Client: The target is a flavin reductase from Micromonospora: MPRPHPGSTHVYSRPAWRCRTCGAPWPCQPAKLRLLGEYKKDRLALSMYLGTLLDVAVSEVPADSGENLLERFVSWARPPRRPRY
The starting nanobody, numbered sequentially along its chain, is: AVQLQASGGGFVQPGGSLRLSCAASGFTNNEGTRGWFRQAPGKEREFVSSIAHSVSLTNYADSVKGRFTISRDNSKNTVYLQMNSLRAEDTATYYCAKQVLYDDNDVEIYWGQGTQVTVSS

A model of the two together, with the target as the first chain:
């Protein structure tokens, strides 16, 4: 399974988990689009990759933020269950 | 030296069950998603199942949902694949895998040597 291309933009930083390009909480929208494109034929591999990142992020993002890290890191990558309008 | 040791394969008749194990050793940390992949002769390797180390996140290929269950025992650094209702098309070499995130935003995947599962009447 290939890793992200070394010259990729919109890569996360640690321990802040903010985008190195735009500063937004990672994954930012451009990062999501890049990853969906890179894994378009293998969404289960994308979920595996995002799960690895989530495993690390849960110990680094403040636990009392009220943020749902599973939704932030992983849920956006699941195929929609209904047609888009 | 890092190592993933898969075991538990064998011969089983259709409808039977097997449980695969994958013990990890030598890794400096245990975080990272563990998974199972399989490859039948003449076919591309395909994803079977994965489980995160620290969070409640599992995934299954559609072809195995409802029949296979992935689990982990973090105290033994081992993941398991319970394979029920086996079919001839499940015949393959099964490989366990572990992803590791390095400090430089580099994710690597490590592979075990594989264990053979043969489902035959």
């Amino acid at each position: 399974m290939p890793r992200p291309h070394p010259g990729s933009t919109h890569v996360y930083s640690r321990p802040a988990w903010r985008c190195r390009t735009c500063g937004a909480p990672w994954p930012c929208q451009p990062a999501k689009l890049r990853l969906l494109g890179e894994y378009k034929k293998d969404r289960l591999a994308l979920s595996m990759y995002l799960g690895t990142l989530l495993d690390v992020a849960v110990s680094e993002v403040p636990a009392d933020s009220g943020e749902n890290l599973l939704e932030r890191f992983v849920s956006w990558a699941r195929p929609p269950r209904r047609p888009r309008y | 030296a890092v190592q993933l040791q898969a075991s538990g394969g064998g011969f089983v008749q259709p409808g039977g069950s097997l449980r695969l194990s994958c013990a990890a050793s030598g890794f400096t940390n245990n975080e990272g998603t563990r998974g199972w992949f399989r490859q039948a002769p003449g076919k591309e390797r395909e994803f079977v199942s994965s489980i995160a180390h620290s969070v409640s996140l599992t995934n299954y290929a559609d072809s195995v949902k409802g029949r296979f269950t992935i689990s982990r025992d973090n105290s033994k650094n081992t993941v398991y694949l319970q394979m029920n209702s086996l079919r001839a098309e499940d015949t393959a070499t099964y490989y366990c895998a572990k992803q590791v995130l390095y400090d430089d935003n580099d994710v690597e995947i490590y592979w075990g040597q594989g264990t053979q599962v043969t489902v035959s009447s």

Consultant: All structures and binding effects here are model predictions, and experiments might show otherwise.

Client: How does a candidate with binder mutations T33P, V55G and N105G fare?

Consultant: Predicted binding is much weaker, so the start remains the incumbent. There, the binder's Thr33 in CDR1 hydrogen-bonds to target Met48 and Thr52, Val55 in CDR2 rests against target Leu54 and Val58, and Asn105 in CDR3 meets target Val11 and Tyr12. Proline lacks threonine's hydroxyl and backbone NH, and glycine has no side chain to pack. The candidate cannot be placed reliably, so the cause is uncertain.

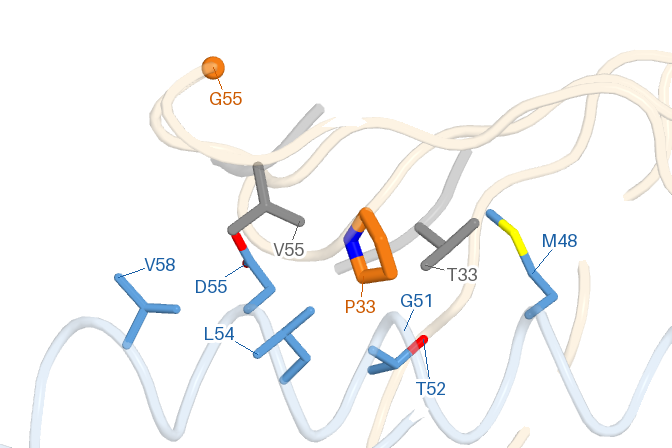
T33P and V55G are shown by target Met48, Thr52, Leu54 and Val58, with old side chains gray, new ones orange and target residues blue. Throughout, dashed lines are the polar contacts of just the one model drawn; the description keeps to bonds found in a majority of the models.

Client: What about T33V, H53R and N105G?

Consultant: The calculation strongly disfavors them and finds no dependable binding arrangement. Valine keeps the shape of binder Thr33 without its hydroxyl, which may matter. But glycine also strips binder Asn105 of its side chain, and arginine replaces CDR2's His53, whose backbone bonds to target Asp55. No single mutation can be blamed.

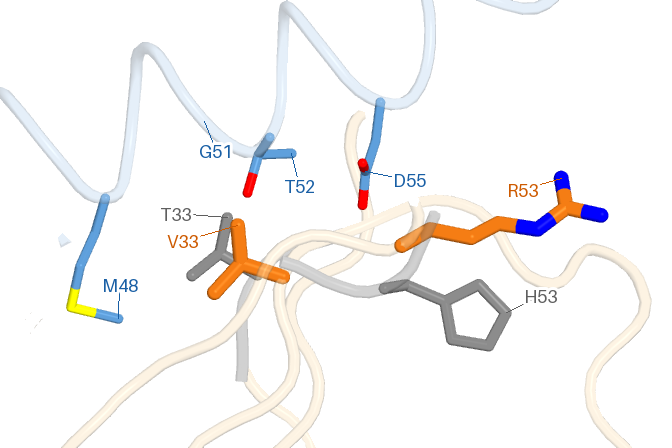
T33V and H53R appear with target Met48, Gly51, Thr52 and Asp55.

Client: And I109T?

Consultant: It is expected to help greatly, and this candidate becomes the incumbent. Ile109 in the binder's CDR3 only grazes target Met1 and Met48, and threonine makes no lasting target contact. Elsewhere, binder Ser54 gains packing against target Asp55, while binder Asn105 loses target Val11. These small shifts don't explain so large a gain.

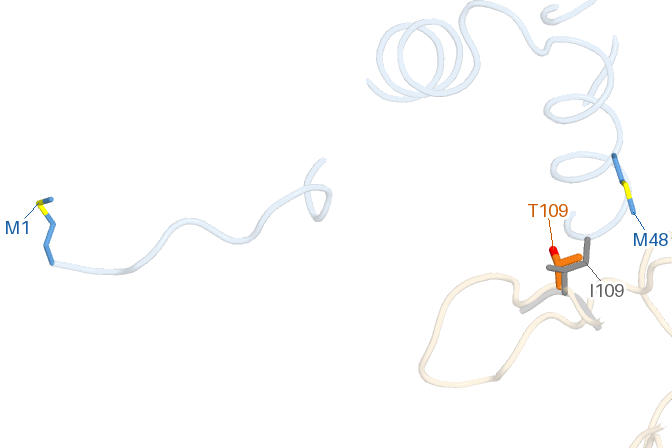
I109T is shown with target Met1 and Met48.

Client: What happens on adding A52T, L57Y and V107L?

Consultant: The candidate ranks better, and all three carry forward. In the binder's CDR2, Ala52 hardly reaches target Asp55, whereas threonine sits against both Asp55 and Gly51. Binder Tyr57 keeps leucine's contacts with target Leu70 and Val74 and adds Ser47 and Gly51. Glycine leaves a helix face open, which plausibly suits a flat ring. In CDR3, Leu107 retains target Tyr49 but gives up target Thr52. Binder Val55 and Tyr102 also gain backbone hydrogen bonds to target Asp55 and Arg14, respectively, though some packing is lost elsewhere. This comparison cannot divide the credit.

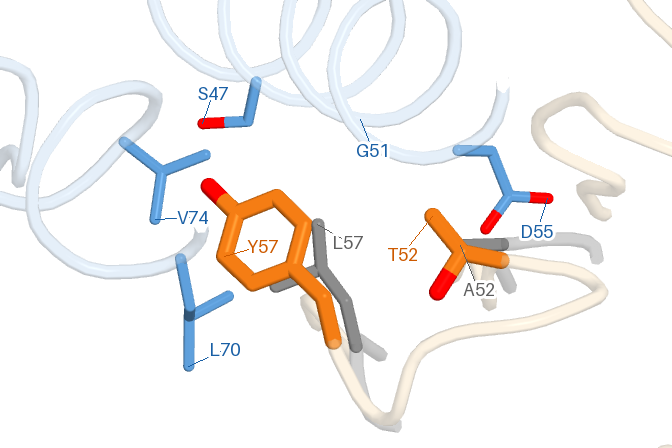
L57Y and A52T appear among target Ser47, Gly51, Asp55, Leu70 and Val74.

Client: How do G32S, T33H and L101V compare?

Consultant: They rank far worse than the incumbent, with no trustworthy placement. Binder Gly32 bonds through its backbone to target Asp55, and enlarging both it and neighboring Thr33 could crowd CDR1 against the helix. Valine also shortens CDR3's Leu101, which reaches target Arg14, Leu53 and Val56. Either effect might contribute.

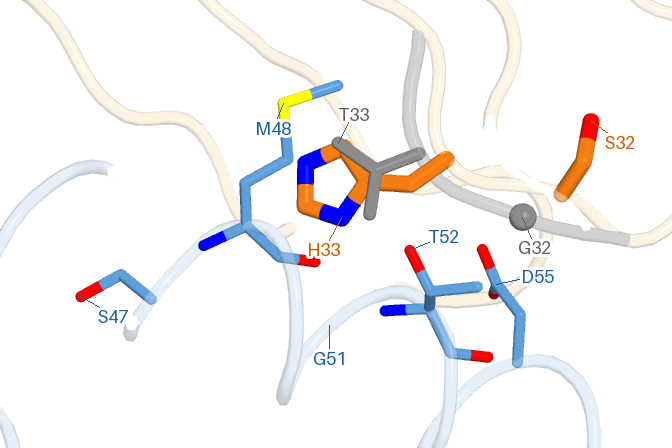
T33H and G32S are shown near target Met48, Gly51, Thr52 and Asp55.

Client: What does T52R in the binder do alone?

Consultant: It is predicted to be very harmful. Threonine fits against target Gly51 and Asp55, but with arginine no convincing complex emerges. Although arginine could in principle pair with aspartate, it is probably too long for a space that accepts alanine and threonine.

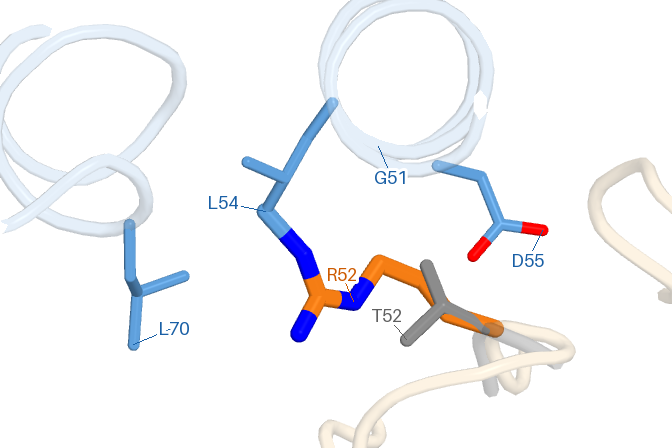
Binder T52R appears beside target Gly51, Leu54, Asp55 and Leu70.

Client: Suppose the mutations are E31L, T33L and N105R?

Consultant: Together they are expected to hurt badly. Binder Leu33 keeps its packing with target Met48 and its backbone bond to target Thr52, but threonine's side-chain hydrogen bonds disappear. Binder Arg105 still touches target Tyr12, yet loses asparagine's bond to target Arg14 and brings positive charge near target Arg20. Binder Leu31 only skims the surface. Lost bonds and repulsion are both plausible causes.

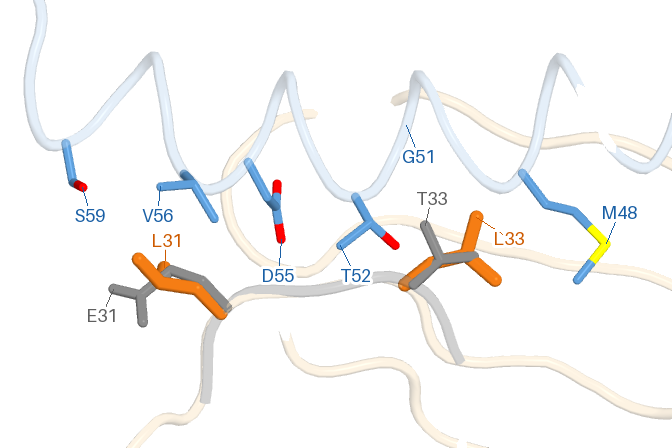
T33L and E31L are shown with target Met48, Thr52, Asp55, Val56 and Ser59.

Client: And E31L by itself?

Consultant: It is predicted to be harmless, with no clear benefit, so the incumbent keeps Glu31. This CDR1 glutamate lies against target Asp55; leucine does too, and adds target Val56. That tolerance suggests the previous candidate suffers mainly from T33L, N105R or the combination.

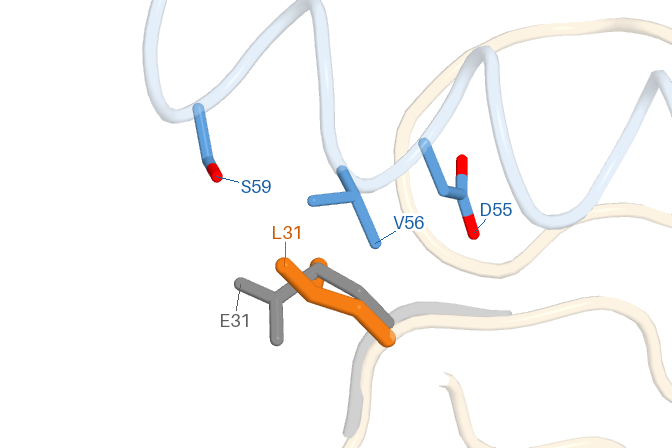
E31L appears next to target Asp55, Val56 and Ser59.

Client: What is the prediction for L101W?

Consultant: Predicted binding is far weaker. Binder Leu101 nestles among target Arg14, Leu53 and Val56, where a branched hydrocarbon suits the nonpolar side chains and arginine's stem. Tryptophan may be too bulky, though its placement is too uncertain to show a clash.

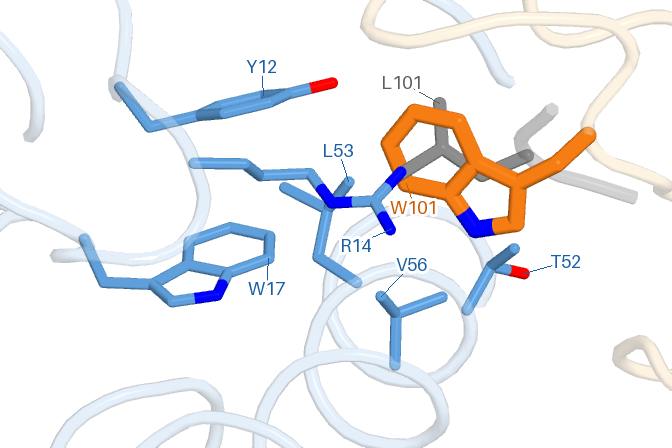
L101W is shown among target Tyr12, Arg14, Trp17, Leu53 and Val56.

Client: How about Q99Y?

Consultant: This mutation is heavily disfavored by the calculation. Gln99 in the binder's CDR3 touches target Met48 and Thr52 and hydrogen-bonds to the latter. Tyrosine keeps only the Met48 contact. Its rigid ring probably cannot put a polar group where the flexible amide does.

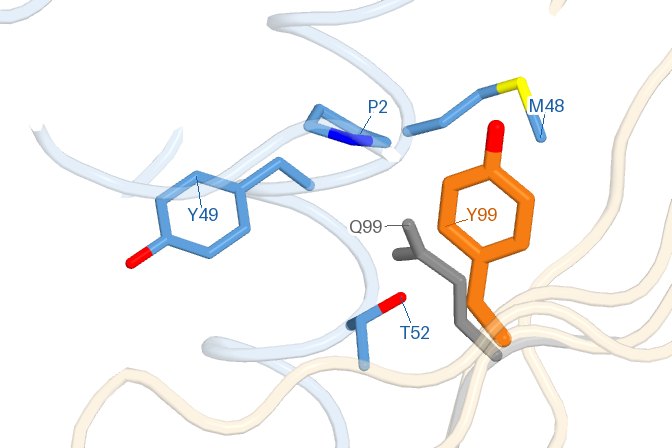
Q99Y appears with target Pro2, Met48, Tyr49 and Thr52.

Client: What comes of Y57P, N59S and Y102R?

Consultant: That candidate ranks much worse. Of tyrosine's target partners, binder Pro57 retains only Leu70. Binder position 59 remains marginal, and Arg102 preserves the backbone bond to target Arg14. Binder Thr33 also loses hydrogen bonds, so the disturbance seems to reach CDR1, though no one mutation is isolated.

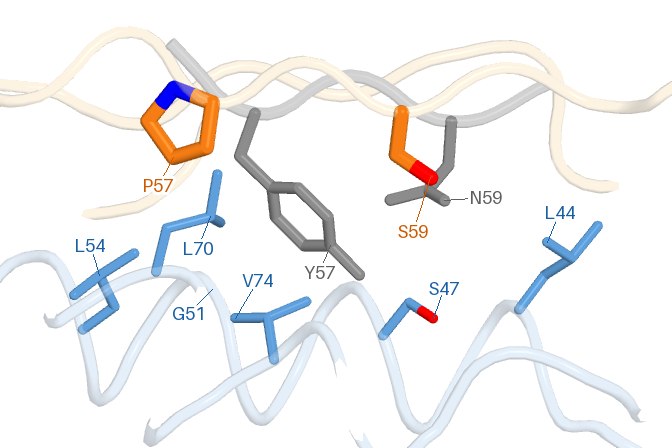
Y57P and N59S are shown by target Leu44, Ser47, Gly51, Leu70 and Val74.

Client: And G32Q, T52K and S54K?

Consultant: They are expected to hurt severely, and the model settles on no reliable complex. In the incumbent, all three positions meet target Asp55: Gly32 and Ser54 through backbone hydrogen bonds, and binder Thr52 through packing. Longer side chains may prevent that close approach, despite lysine's complementary charge.

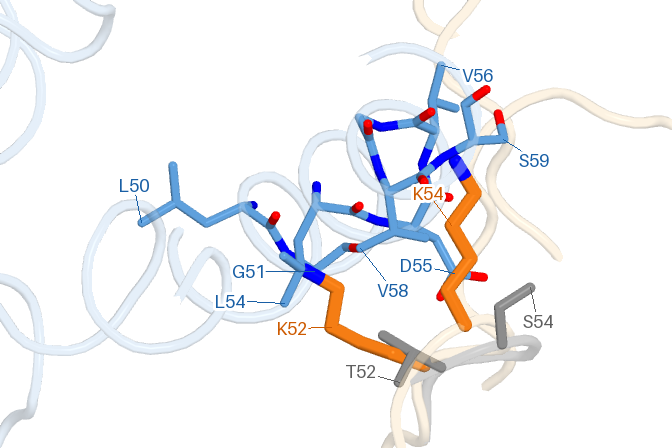
T52K and S54K are shown near target Gly51, Leu54, Asp55 and Val58, with the candidate laid onto the incumbent's pose.

Client: Where does S56R rank?

Consultant: It ranks far worse. Ser56 in the binder's CDR2 merely brushes target Leu70, and arginine finds no steady partner. New contacts appear elsewhere, but binder Gly32 loses its bond to target Asp55, and binder Thr33 its bond to the backbone of target Met48. The nanobody may be shifting, for reasons the local contacts don't reveal.

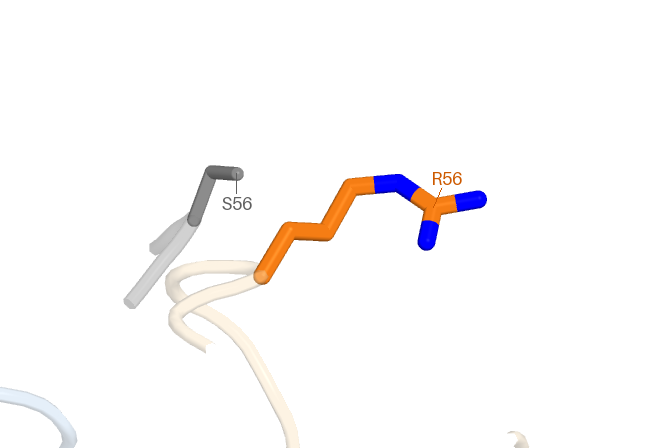
S56R is shown with no target residue close enough to draw.

Client: What about N59Y?

Consultant: The calculation disfavors it by a wide margin. Asn59 in the binder's CDR2 scarcely meets target Leu44 and Ser47, whereas tyrosine presses against both and reaches target Pro79. However, binder Tyr57 loses target Ser47 and Gly51. The two rings may compete for space, so added contacts need not be a net gain.

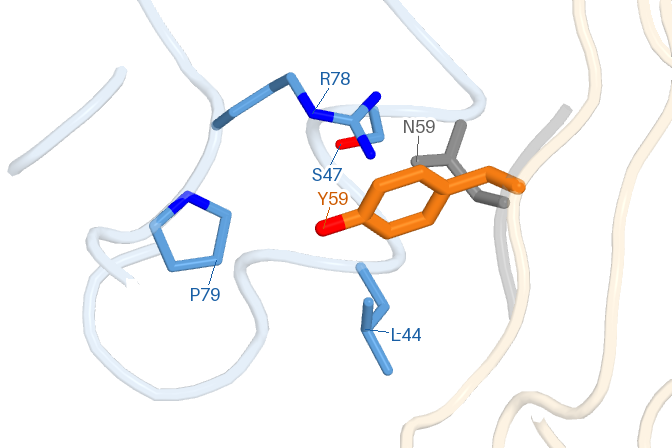
N59Y appears beside target Leu44, Ser47, Arg78 and Pro79.

Client: How does L107M fare?

Consultant: Predicted binding is essentially unchanged, and the incumbent keeps Leu107. Methionine preserves the contact with target Tyr49 and extends to target Thr52 and Leu53. Either hydrophobic side chain appears adequate here.

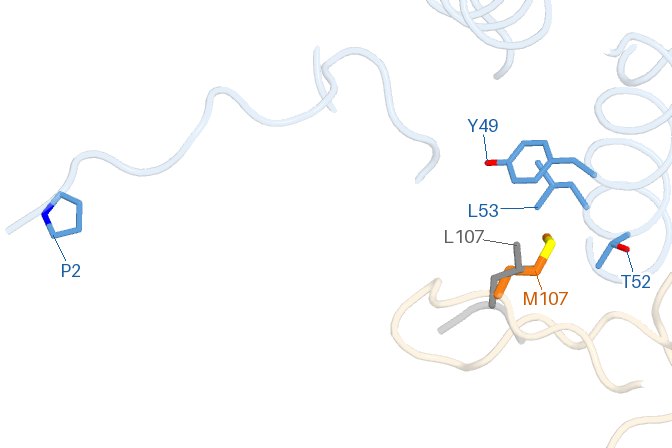
L107M is shown with target Pro2, Tyr49, Thr52 and Leu53.

Client: And Y57L?

Consultant: Restoring leucine is predicted to be highly harmful. It still meets target Leu70 and Val74, but loses Ser47 and Gly51, while binder Gly32 and Thr33 lose hydrogen bonds. This single reversal supports a role for Tyr57 in the incumbent, perhaps because its ring spans both target patches and steadies the nanobody.

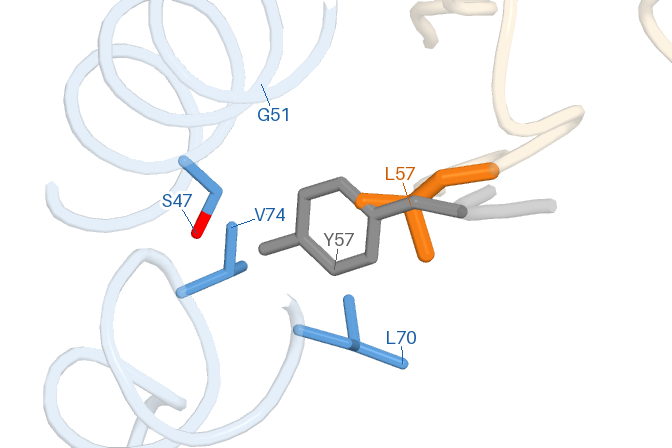
Y57L appears among target Ser47, Gly51, Leu70 and Val74.

Client: Which candidate is best overall?

Consultant: The one carrying A52T, L57Y, V107L and I109T ranks far better than the start, and its interface is predicted with confidence. Its sequence is: AVQLQASGGGFVQPGGSLRLSCAASGFTNNEGTRGWFRQAPGKEREFVSSITHSVSYTNYADSVKGRFTISRDNSKNTVYLQMNSLRAEDTATYYCAKQVLYDDNDLETYWGQGTQVTVSS

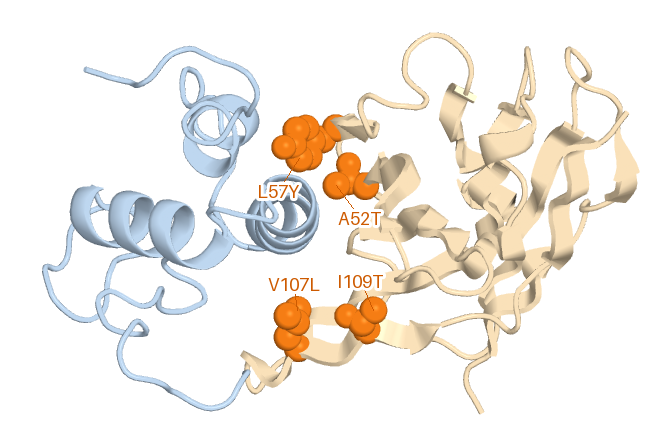
The whole final complex is shown with the target pale blue, the binder pale orange and side chains that differ from the start as orange spheres.

Client: So what does this target want from a binder?

Consultant: The predictions favor a close fit along the target helix bearing Met48, Gly51, Thr52 and Asp55. On the binder, that means hydrogen-bonding side chains at Thr33 and Gln99, compact residues at 32, 52 and 54 around target Asp55, and tyrosine at 57. In CDR3, they favor leucine at 101, leucine or methionine at 107, and threonine over isoleucine at 109. Binder position 31 accepts glutamate or leucine.

They disfavor arginine at binder positions 52 and 56, tyrosine at 59 and 99, and tryptophan at 101. Every candidate replacing binder Thr33 also ranks far worse, although each carries other mutations. Above all, the predictions favor preserving the hydrogen bonds to the helix over adding bulk or charge.